# Tuning a nanobody against a VapC family toxin

The starting design is a 115-residue nanobody whose CDR loops, with a little of its framework, sit against a patch of helices and loops on a bacterial VapC family toxin from a type II toxin-antitoxin system. Every structure and binding effect described here is computed, not measured.

Target sequence: MRLLLDTNVLLWTLAGSPRIDSVRELILSEESEIFVSTASWWEIAIKASIGKLDADVKTLRIAANDSGFFDLPVLGVHTETLSNLPLLHRDPFDRLIVAQAITEPMRLLTSDAALGAYSALVHRI

Starting nanobody: QLQLVESGGGLVQAGGSMRLSCAASRNVFLIYMGWHRQAPGKQRELVAKILAFRTDYADSVKGRFTISRDNTKNTVYLQMNSLKVEDTAVYYCAAQTMSSSSLYWGQGTQVTVSS

This is the structural model for those sequences.
């Protein structure tokens, strides 16, 4: 199963947070492939540069790679899907990540209840 | 500055068990927590680590030692069973935050296994 993590779920997974306990076995399964969007790395870099997150993108990317997570680059086809999404949500990073999940397809793990309206691929944790 | 406080070391007979604890002084997210040890005259070596949810162990302790963490307390544990004289060392806790590639180290706790 191909799983896409949104930005918060990514950070909680790397930190071993109890907030992802409901999906811990799914994430750790040998049958699961875990993907991280470049949009999430971009969001983290922005938040760190403006002081809203105490994190270093290089440190976190190394940890994700060492954990066996795959990078999912943003491609033009993802933006085509994005352009067709209804305006239910205004966070541009979340909208792009949902569009990637629909396009690939992948199951998106998120804590954000609002994203569930976009697709049956959204798994709220 | 993150501080790590180890506890639980001491003297134990071979074949016995011991549990080490390491608590972080601040409520911060830790992406890595681990135990290292240094025996007299030897280099410090990794014993066990947690990265994300994945654990890894030195070959010499597999099946005998178990690492675990409690993120609600920012604490990592090392359960050491079937202890051998060769396990005698100073045990150091190590951790890494999301904001630095550098490891923070505890002061160390002595574990002595007598035959």
């Amino acid at each position: 199963m191909r799983l896409l993590l949104d930005t918060n779920v990514l950070l909680w997974t790397l930190a071993g947070s109890p907030r992802i306990d409901s999906v811990r076995e799914l994430i750790l399964s040998e049958e699961s492939e875990i993907f991280v969007s470049t949009a999430s790395w971009w969001e983290i870099a922005i938040k760190a540069s403006i002081g809203k997150l105490d994190a270093d993108v290089k440190t976190l990317r190394i940890a994700a790679n060492d954990s066996g997570f795959f990078d999912l680059p943003v491609l033009g086809v993802h933006t085509e899907t994005l352009s067709n999404l209804p305006l239910l949500h205004r966070d541009p990073f979340d909208r792009l990540i949902v569009a990637q999940a629909i396009t690939e397809p992948m199951r998106l793990l998120t804590s954000d209840a609002a994203l569930g309206a976009y697709s049956a691929l959204v798994h709220r944790i | 500055q993150l501080q790590l406080v180890e506890s639980g070391g001491g003297l134990v007979q071979a074949g016995g068990s011991m549990r080490l604890s390491c608590a972080a002084s601040r409520n911060v997210f830790l992406i890595y927590m681990g135990w290292h040890r240094q025996a007299p005259g030897k280099q410090r070596e990794l014993v066990a680590k947690i990265l994300a949810f994945r654990t890894d162990y030195a070959d010499s302790v597999k099946g005998r030692f178990t690492i675990s963490r409690d993120n609600t307390k920012n604490t990592v544990y090392l359960q050491m069973n079937s202890l051998k004289v060769e396990d005698t060392a100073v045990y150091y806790c190590a951790a890494q935050t999301m904001s630095s590639s550098s490891l923070y180290w505890g002061q160390g706790t002595q574990v002595t296994v007598s035959s």

Numbering runs sequentially along each chain, not by an antibody scheme. In CDR1, Phe29 rests on target Ala15, and Ile31 on target Leu14 and Leu60. In CDR2, Leu51 meets target Asp66, Ala52 meets target Leu14, and Phe53 lies among target Thr13, Gly16, Ile20, Arg24 and Leu28. In CDR3, Met98 contacts target Leu11, Ala55 and Leu60 and shares a backbone hydrogen bond with target Asp56, while Ser99 lies against target Asp54 and Ala55. Binder Arg54, Arg69 and Asn71 hydrogen-bond to the target backbone at Ser67, Ala15 and Gly16, respectively.

All changes are in the binder. Each candidate is built from and compared with the reference, the best design so far.

## CDR1 and CDR3

Candidate 1 combines Leu30Phe, Ile31Pro and Met98Phe, and what they do, basically, is cut predicted binding sharply. No reliable bound structure emerges, so the new contacts are unknown. Binder Leu30 only grazes the target in the reference, but Ile31 and Met98 both cover target Leu60. Proline may distort CDR1, though no change can be blamed individually.

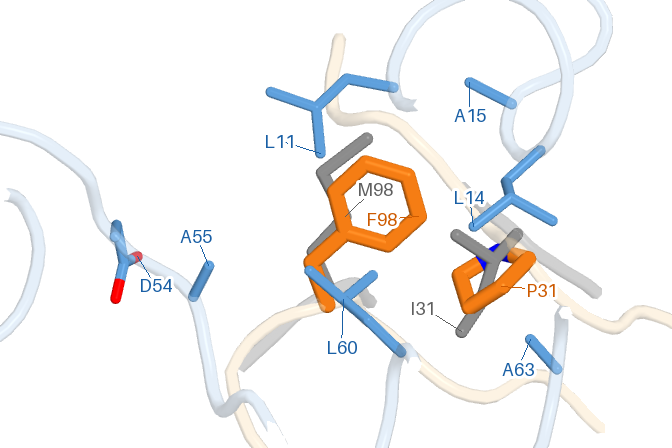
Met98Phe and Ile31Pro near target Leu11, Leu14 and Leu60, with old side chains gray, new ones orange and target residues blue. In every panel, a dashed line is a polar contact in that particular model; some don't hold up in repeat predictions, and the text doesn't count them.

Candidate 2 carries Ile31Val and Ser99Trp. Versus the reference, it is predicted to be the weaker binder, and its placement is uncertain. Valine may reach less of the target's leucine surface, or tryptophan may crowd target Asp54 and Ala55, where a small serine fits.

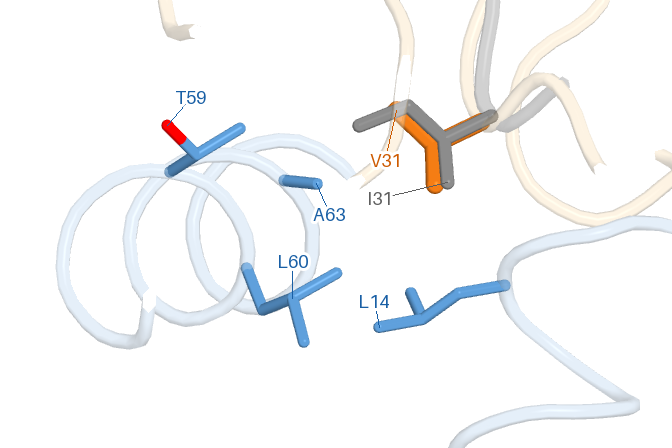
Ile31Val beside target Leu14, Leu60 and Ala63.

If Ser101Pro is made, as in candidate 3, the nanobody is expected to bind about equally well. Serine and proline both merely brush target Thr59, so little seems to be at stake. The starting design remains the reference.

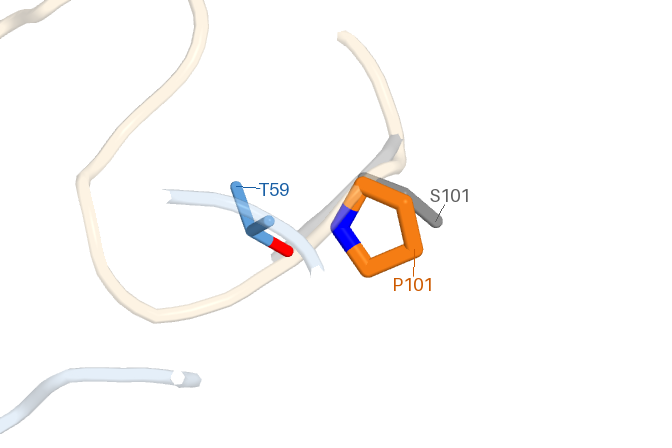
Ser101Pro next to target Thr59.

## CDR2 and the pocket at target Ile20

With Phe53Leu, candidate 4 appears in the model to bind more tightly. Leucine keeps the contacts with target Thr13, Ile20, Arg24 and Leu28, gives up Gly16 and reaches Ile27. A branched aliphatic side chain seems to fit this largely nonpolar pocket better than a flat ring, even though binder Arg54 loses its hydrogen bond to target Ser67. This becomes the reference.

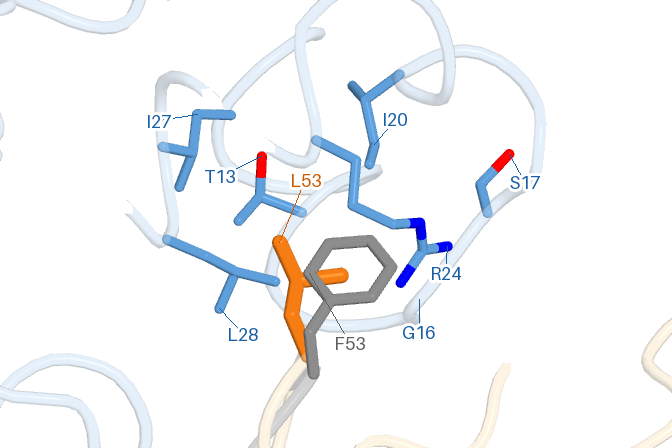
Phe53Leu among target Thr13, Ile20, Arg24, Ile27 and Leu28.

Leu53Gln, in candidate 5, is likely a large setback for predicted binding. Glutamine hydrogen-bonds to target Arg24 and still meets Leu28, but leaves Thr13, Ile20 and Ile27. Binder Arg54 regains its bond to target Ser67, while binder Met98 loses target Leu11. The added hydrogen bonds apparently cannot repay the lost nonpolar packing.

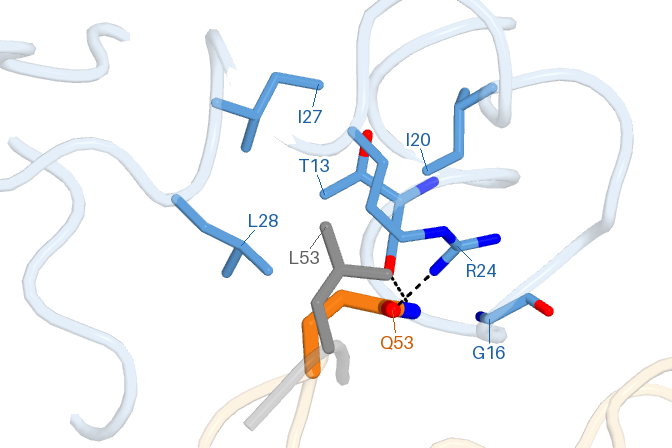
Leu53Gln with target Ile20, Arg24 and Leu28.

## Across the CDR loops

Candidate 6 pairs Ala52Thr with Met98Phe, and their net effect is to reduce predicted binding. The ring keeps methionine's contacts and adds target Leu14 and Ala15. However, binder residue 52 shifts from target Leu14 to Thr13, binder Ile31 trades target Leu14 and Leu60 for Ala63, and binder Leu51 leaves target Asp66. The bulkier threonine may displace its neighbors, but it is not tested alone.

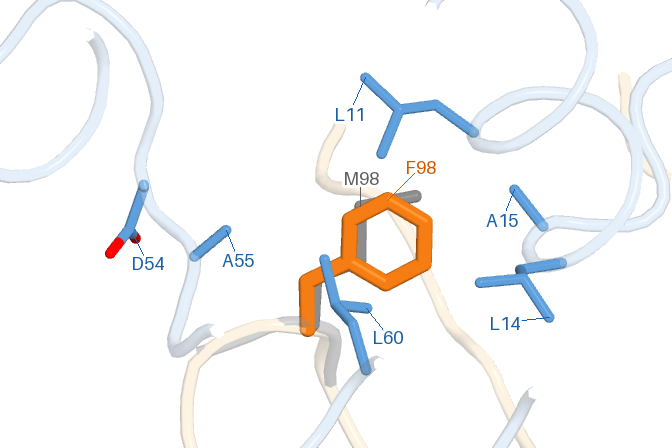
Met98Phe against target Leu11, Leu14, Ala15, Ala55 and Leu60.

Candidate 7 carries Leu53Pro and Arg54Phe. Next to the reference, it is computed to be much the weaker binder, with no trustworthy placement. Binder Arg54 only skims target Leu28 beforehand, whereas binder Leu53 fills the pocket. Proline would shorten that reach and constrain the backbone, a plausible but unconfirmed cause.

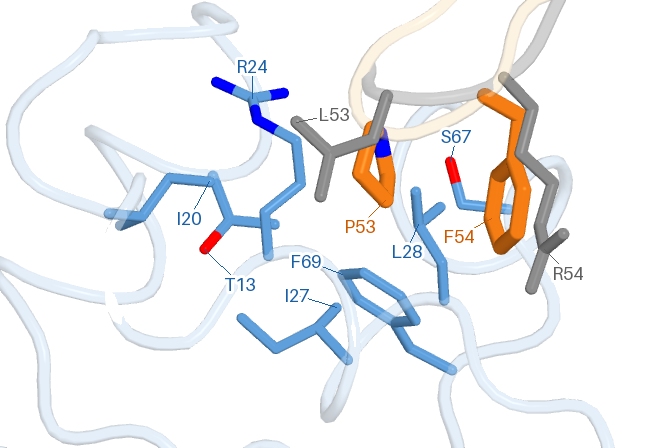
Leu53Pro and Arg54Phe near target Ile20, Leu28 and Ser67.

If Ile31Tyr and Met98Ser are made, giving candidate 8, the nanobody is expected to bind far worse. The complex is too uncertain to read contacts from. Both nonpolar side chains over target Leu60 are replaced, one by a large ring and one by a small polar group, and either could be responsible.

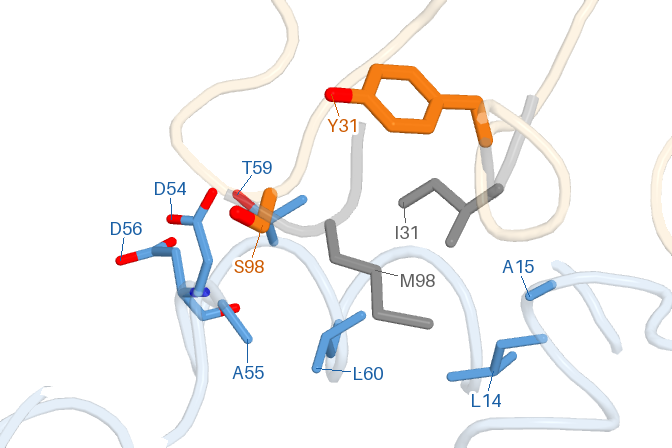
Met98Ser and Ile31Tyr, overlaid on the reference pose, near target Leu14, Ala55 and Leu60.

With Leu53Phe and Gln96Ala, candidate 9 is modelled as binding much less tightly. The restored ring again touches target Gly16 and misses Ile27. Binder residue 96 loses its faint contact with target Thr59, while binder Ser99 gains a hydrogen bond to target Asp54. Undoing the leucine probably contributes, but the contacts do not explain so large a drop.

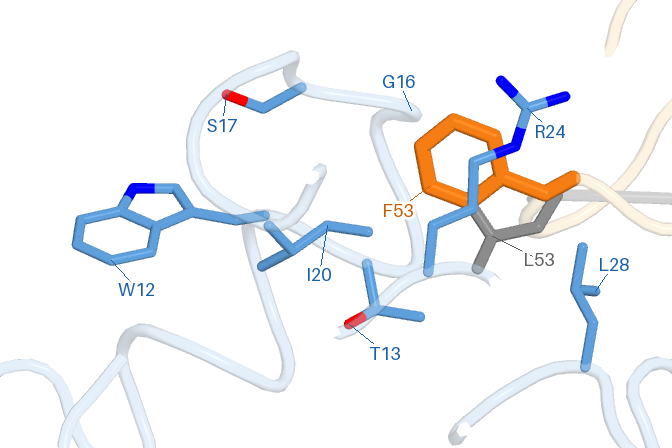
Leu53Phe among target Thr13, Gly16, Ile20 and Leu28.

Ile31Val with Leu53Phe, candidate 10, is a predicted setback. Phenylalanine once more misses target Ile27, and the shorter valine holds target Leu14 but loses Leu60. Binder Arg54 recovers its bond to target Ser67 and binder Met98 adds target Ala15, seemingly too little to compensate.

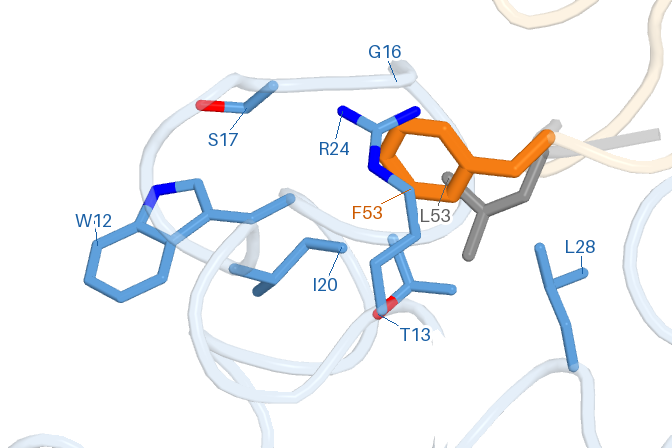
Leu53Phe with target Gly16, Ile20, Arg24 and Leu28.

## CDR3 and the patch at target Leu60

What Met98Ile does in candidate 11 is lower predicted binding. Isoleucine keeps target Ala55, Leu60 and the backbone bond to Asp56, but no longer reaches Leu11. Binder Ile31 also loses target Leu60, and binder Ser99 loses target Ala55. Branching next to the backbone may seat this loop less well.

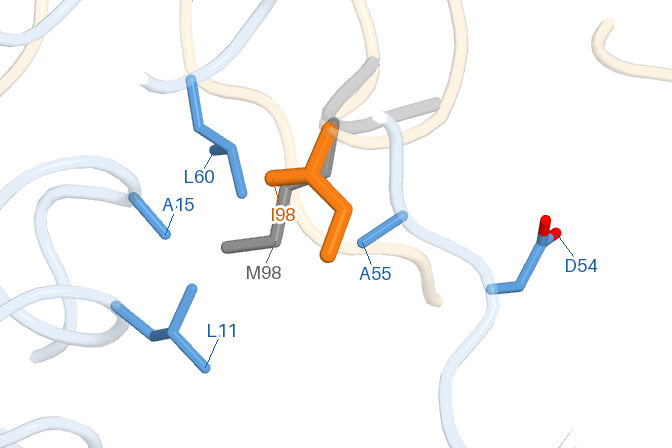
Met98Ile near target Leu11, Ala55 and Leu60.

Candidate 12 carries Met98Gly. Versus the reference, it is predicted to be about as good a binder. Glycine retains only the backbone bond to target Asp56, binder Ile31 loses target Leu60, and binder Ser101 loses a backbone hydrogen bond to target Thr59. Binder Phe29, however, now covers target Leu11, Leu14 and Leu60, apparently standing in for methionine. Candidate 4 remains the reference.

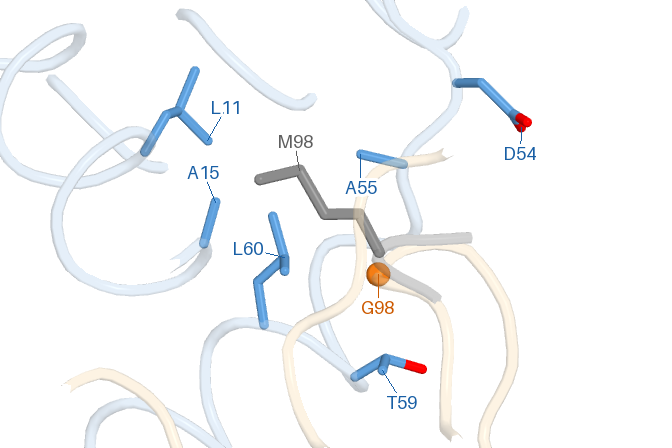
Met98Gly beside target Leu11, Ala55, Thr59 and Leu60.

## The pocket, the patch and their rim

If Leu53Tyr and Ser100Leu are made, as in candidate 13, binding is expected to be far worse, and no dependable complex forms in the model. Binder Ser100 has only a glancing contact with target Thr59 in the reference. Suspicion therefore falls more on tyrosine, which brings a ring and a hydroxyl to the nonpolar pocket, though the effects cannot be separated.

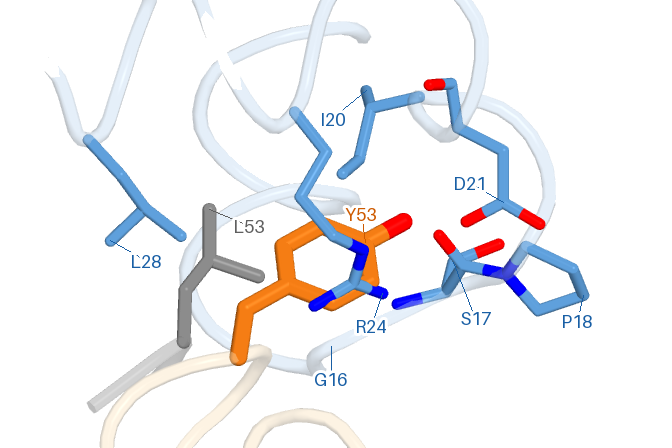
Leu53Tyr, overlaid on the reference pose, near target Gly16, Ile20, Asp21 and Arg24.

With Met98Gln alone, candidate 14 appears by computation to bind far less tightly, and its position on the target is unresolved. Glutamine is about as long as methionine but ends in a polar amide. Since glycine is tolerated, the likely problem is placing that amide against target Leu11 and Leu60 while leaving no room for a nonpolar neighbor to step in.

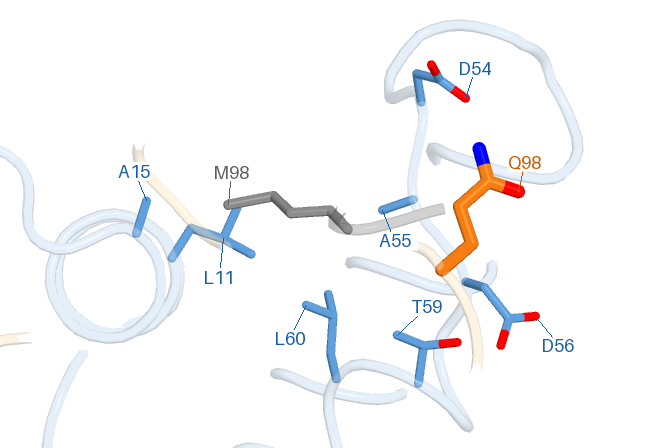
Met98Gln, overlaid on the reference pose, near target Leu11, Ala55 and Leu60.

Leu51Gln with Met98Phe, candidate 15, is likely an improvement in predicted binding. The ring spans target Leu11, Leu14, Ala15, Ala55 and Leu60, and the backbone bond to Asp56 holds. Binder Ile31 moves from target Leu14 to Ala63, and binder Gln51 only grazes target Asp66, where leucine rested. Wider nonpolar coverage is a reasonable explanation, although candidates 1 and 6 show that Phe98 does not outweigh every accompanying change. Both changes enter the reference.

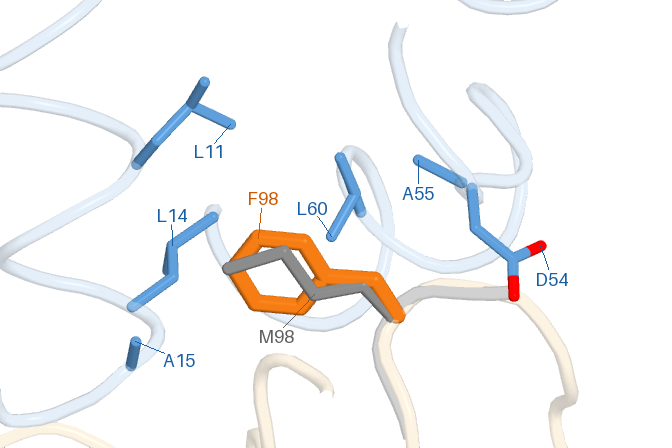
Met98Phe with target Leu11, Leu14, Ala15, Ala55 and Leu60.

Candidate 16 combines Phe29Asp, Leu53Ile and Ser101Pro, and what they do together is boost predicted binding. The contacts do not show why. Asp29 still meets target Ala15, Ile53 touches the same pocket residues as leucine, and Pro101 just brushes target Thr59. The proline was neutral alone in an earlier setting, and no single change can take the credit. All three are carried forward.

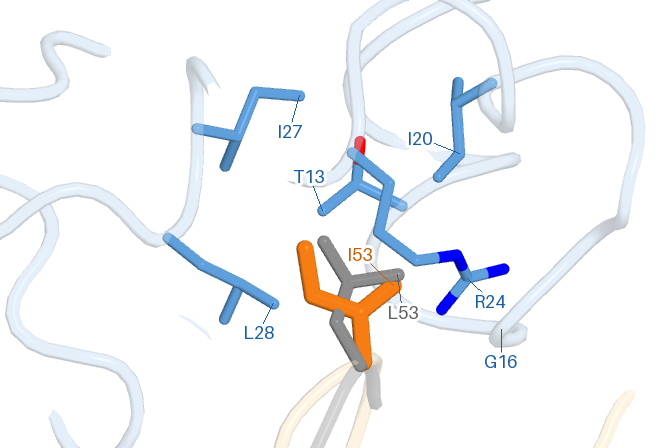
Leu53Ile among target Thr13, Ile20, Arg24, Ile27 and Leu28.

Candidate 17 carries Ile53Glu, Ser99Lys and Pro101His. Against the reference, it is predicted to be by far the weaker binder, with no credible bound arrangement. Glutamate could in principle pair with target Arg24, and lysine with target Asp54. Burying a charge beside target Ile20 and Ile27 is probably costly, however, and the other changes may add to the loss.

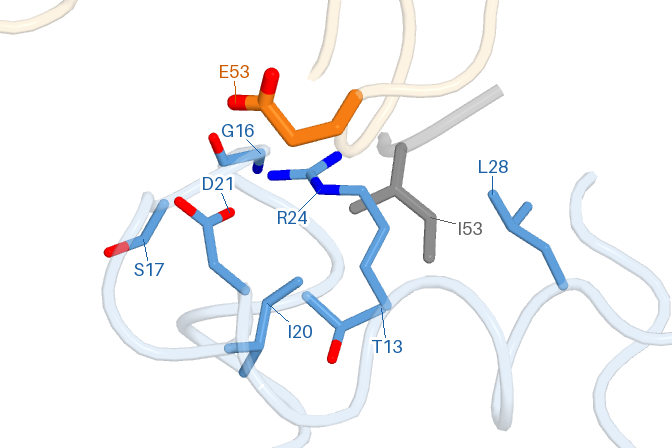
Ile53Glu, overlaid on the reference pose, near target Ile20, Arg24 and Leu28.

If Gln51Leu is made, as in candidate 18, the nanobody is expected to bind about equally well. Leucine restores the packing against target Asp66 to no clear benefit, so the reference keeps glutamine. This suggests that Met98Phe supplies the gain in candidate 15.

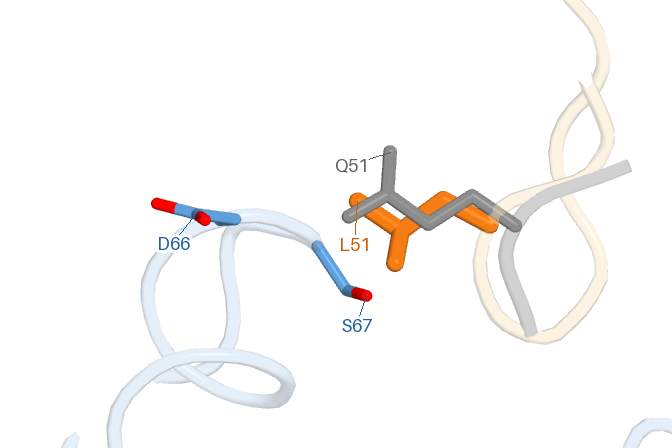
Gln51Leu beside target Asp66 and Ser67.

## The whole interface

The best design overall is candidate 16, which differs from the start by Phe29Asp, Leu51Gln, Phe53Ile, Met98Phe and Ser101Pro. It is predicted to bind far better than the starting nanobody, and its interface is modelled with confidence.

Final nanobody: QLQLVESGGGLVQAGGSMRLSCAASRNVDLIYMGWHRQAPGKQRELVAKIQAIRTDYADSVKGRFTISRDNTKNTVYLQMNSLKVEDTAVYYCAAQTFSSPSLYWGQGTQVTVSS

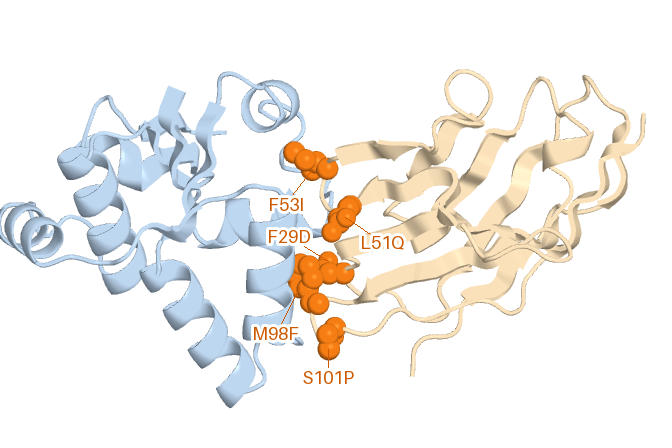
The whole final complex, with the target pale blue, the binder pale orange and side chains that differ from the start as orange spheres.

The predictions favor a binder anchored by nonpolar side chains at positions 53 and 98. Position 53 does best with leucine or isoleucine reaching target Ile27. Phenylalanine does less well there and glutamine much worse, while proline, tyrosine and glutamate appear only in combinations that fare very poorly. Position 98 does best with phenylalanine spread over target Leu11, Leu14, Ala15, Ala55 and Leu60, its backbone bonded to Asp56. Isoleucine and especially glutamine are disfavored there, and glycine is tolerated in a design where binder Phe29 can cover the patch.

Around these anchors, the favored designs keep binder Ile31 against the target's nonpolar surface, small residues at 52 and 99, and Asn71 bonded to the backbone of target Gly16, though none of these is tested alone. Binder positions 51 and 101 accept some variation. Above all, the predictions argue against exchanging an anchor's nonpolar packing for a polar group, even one that offers a new hydrogen bond.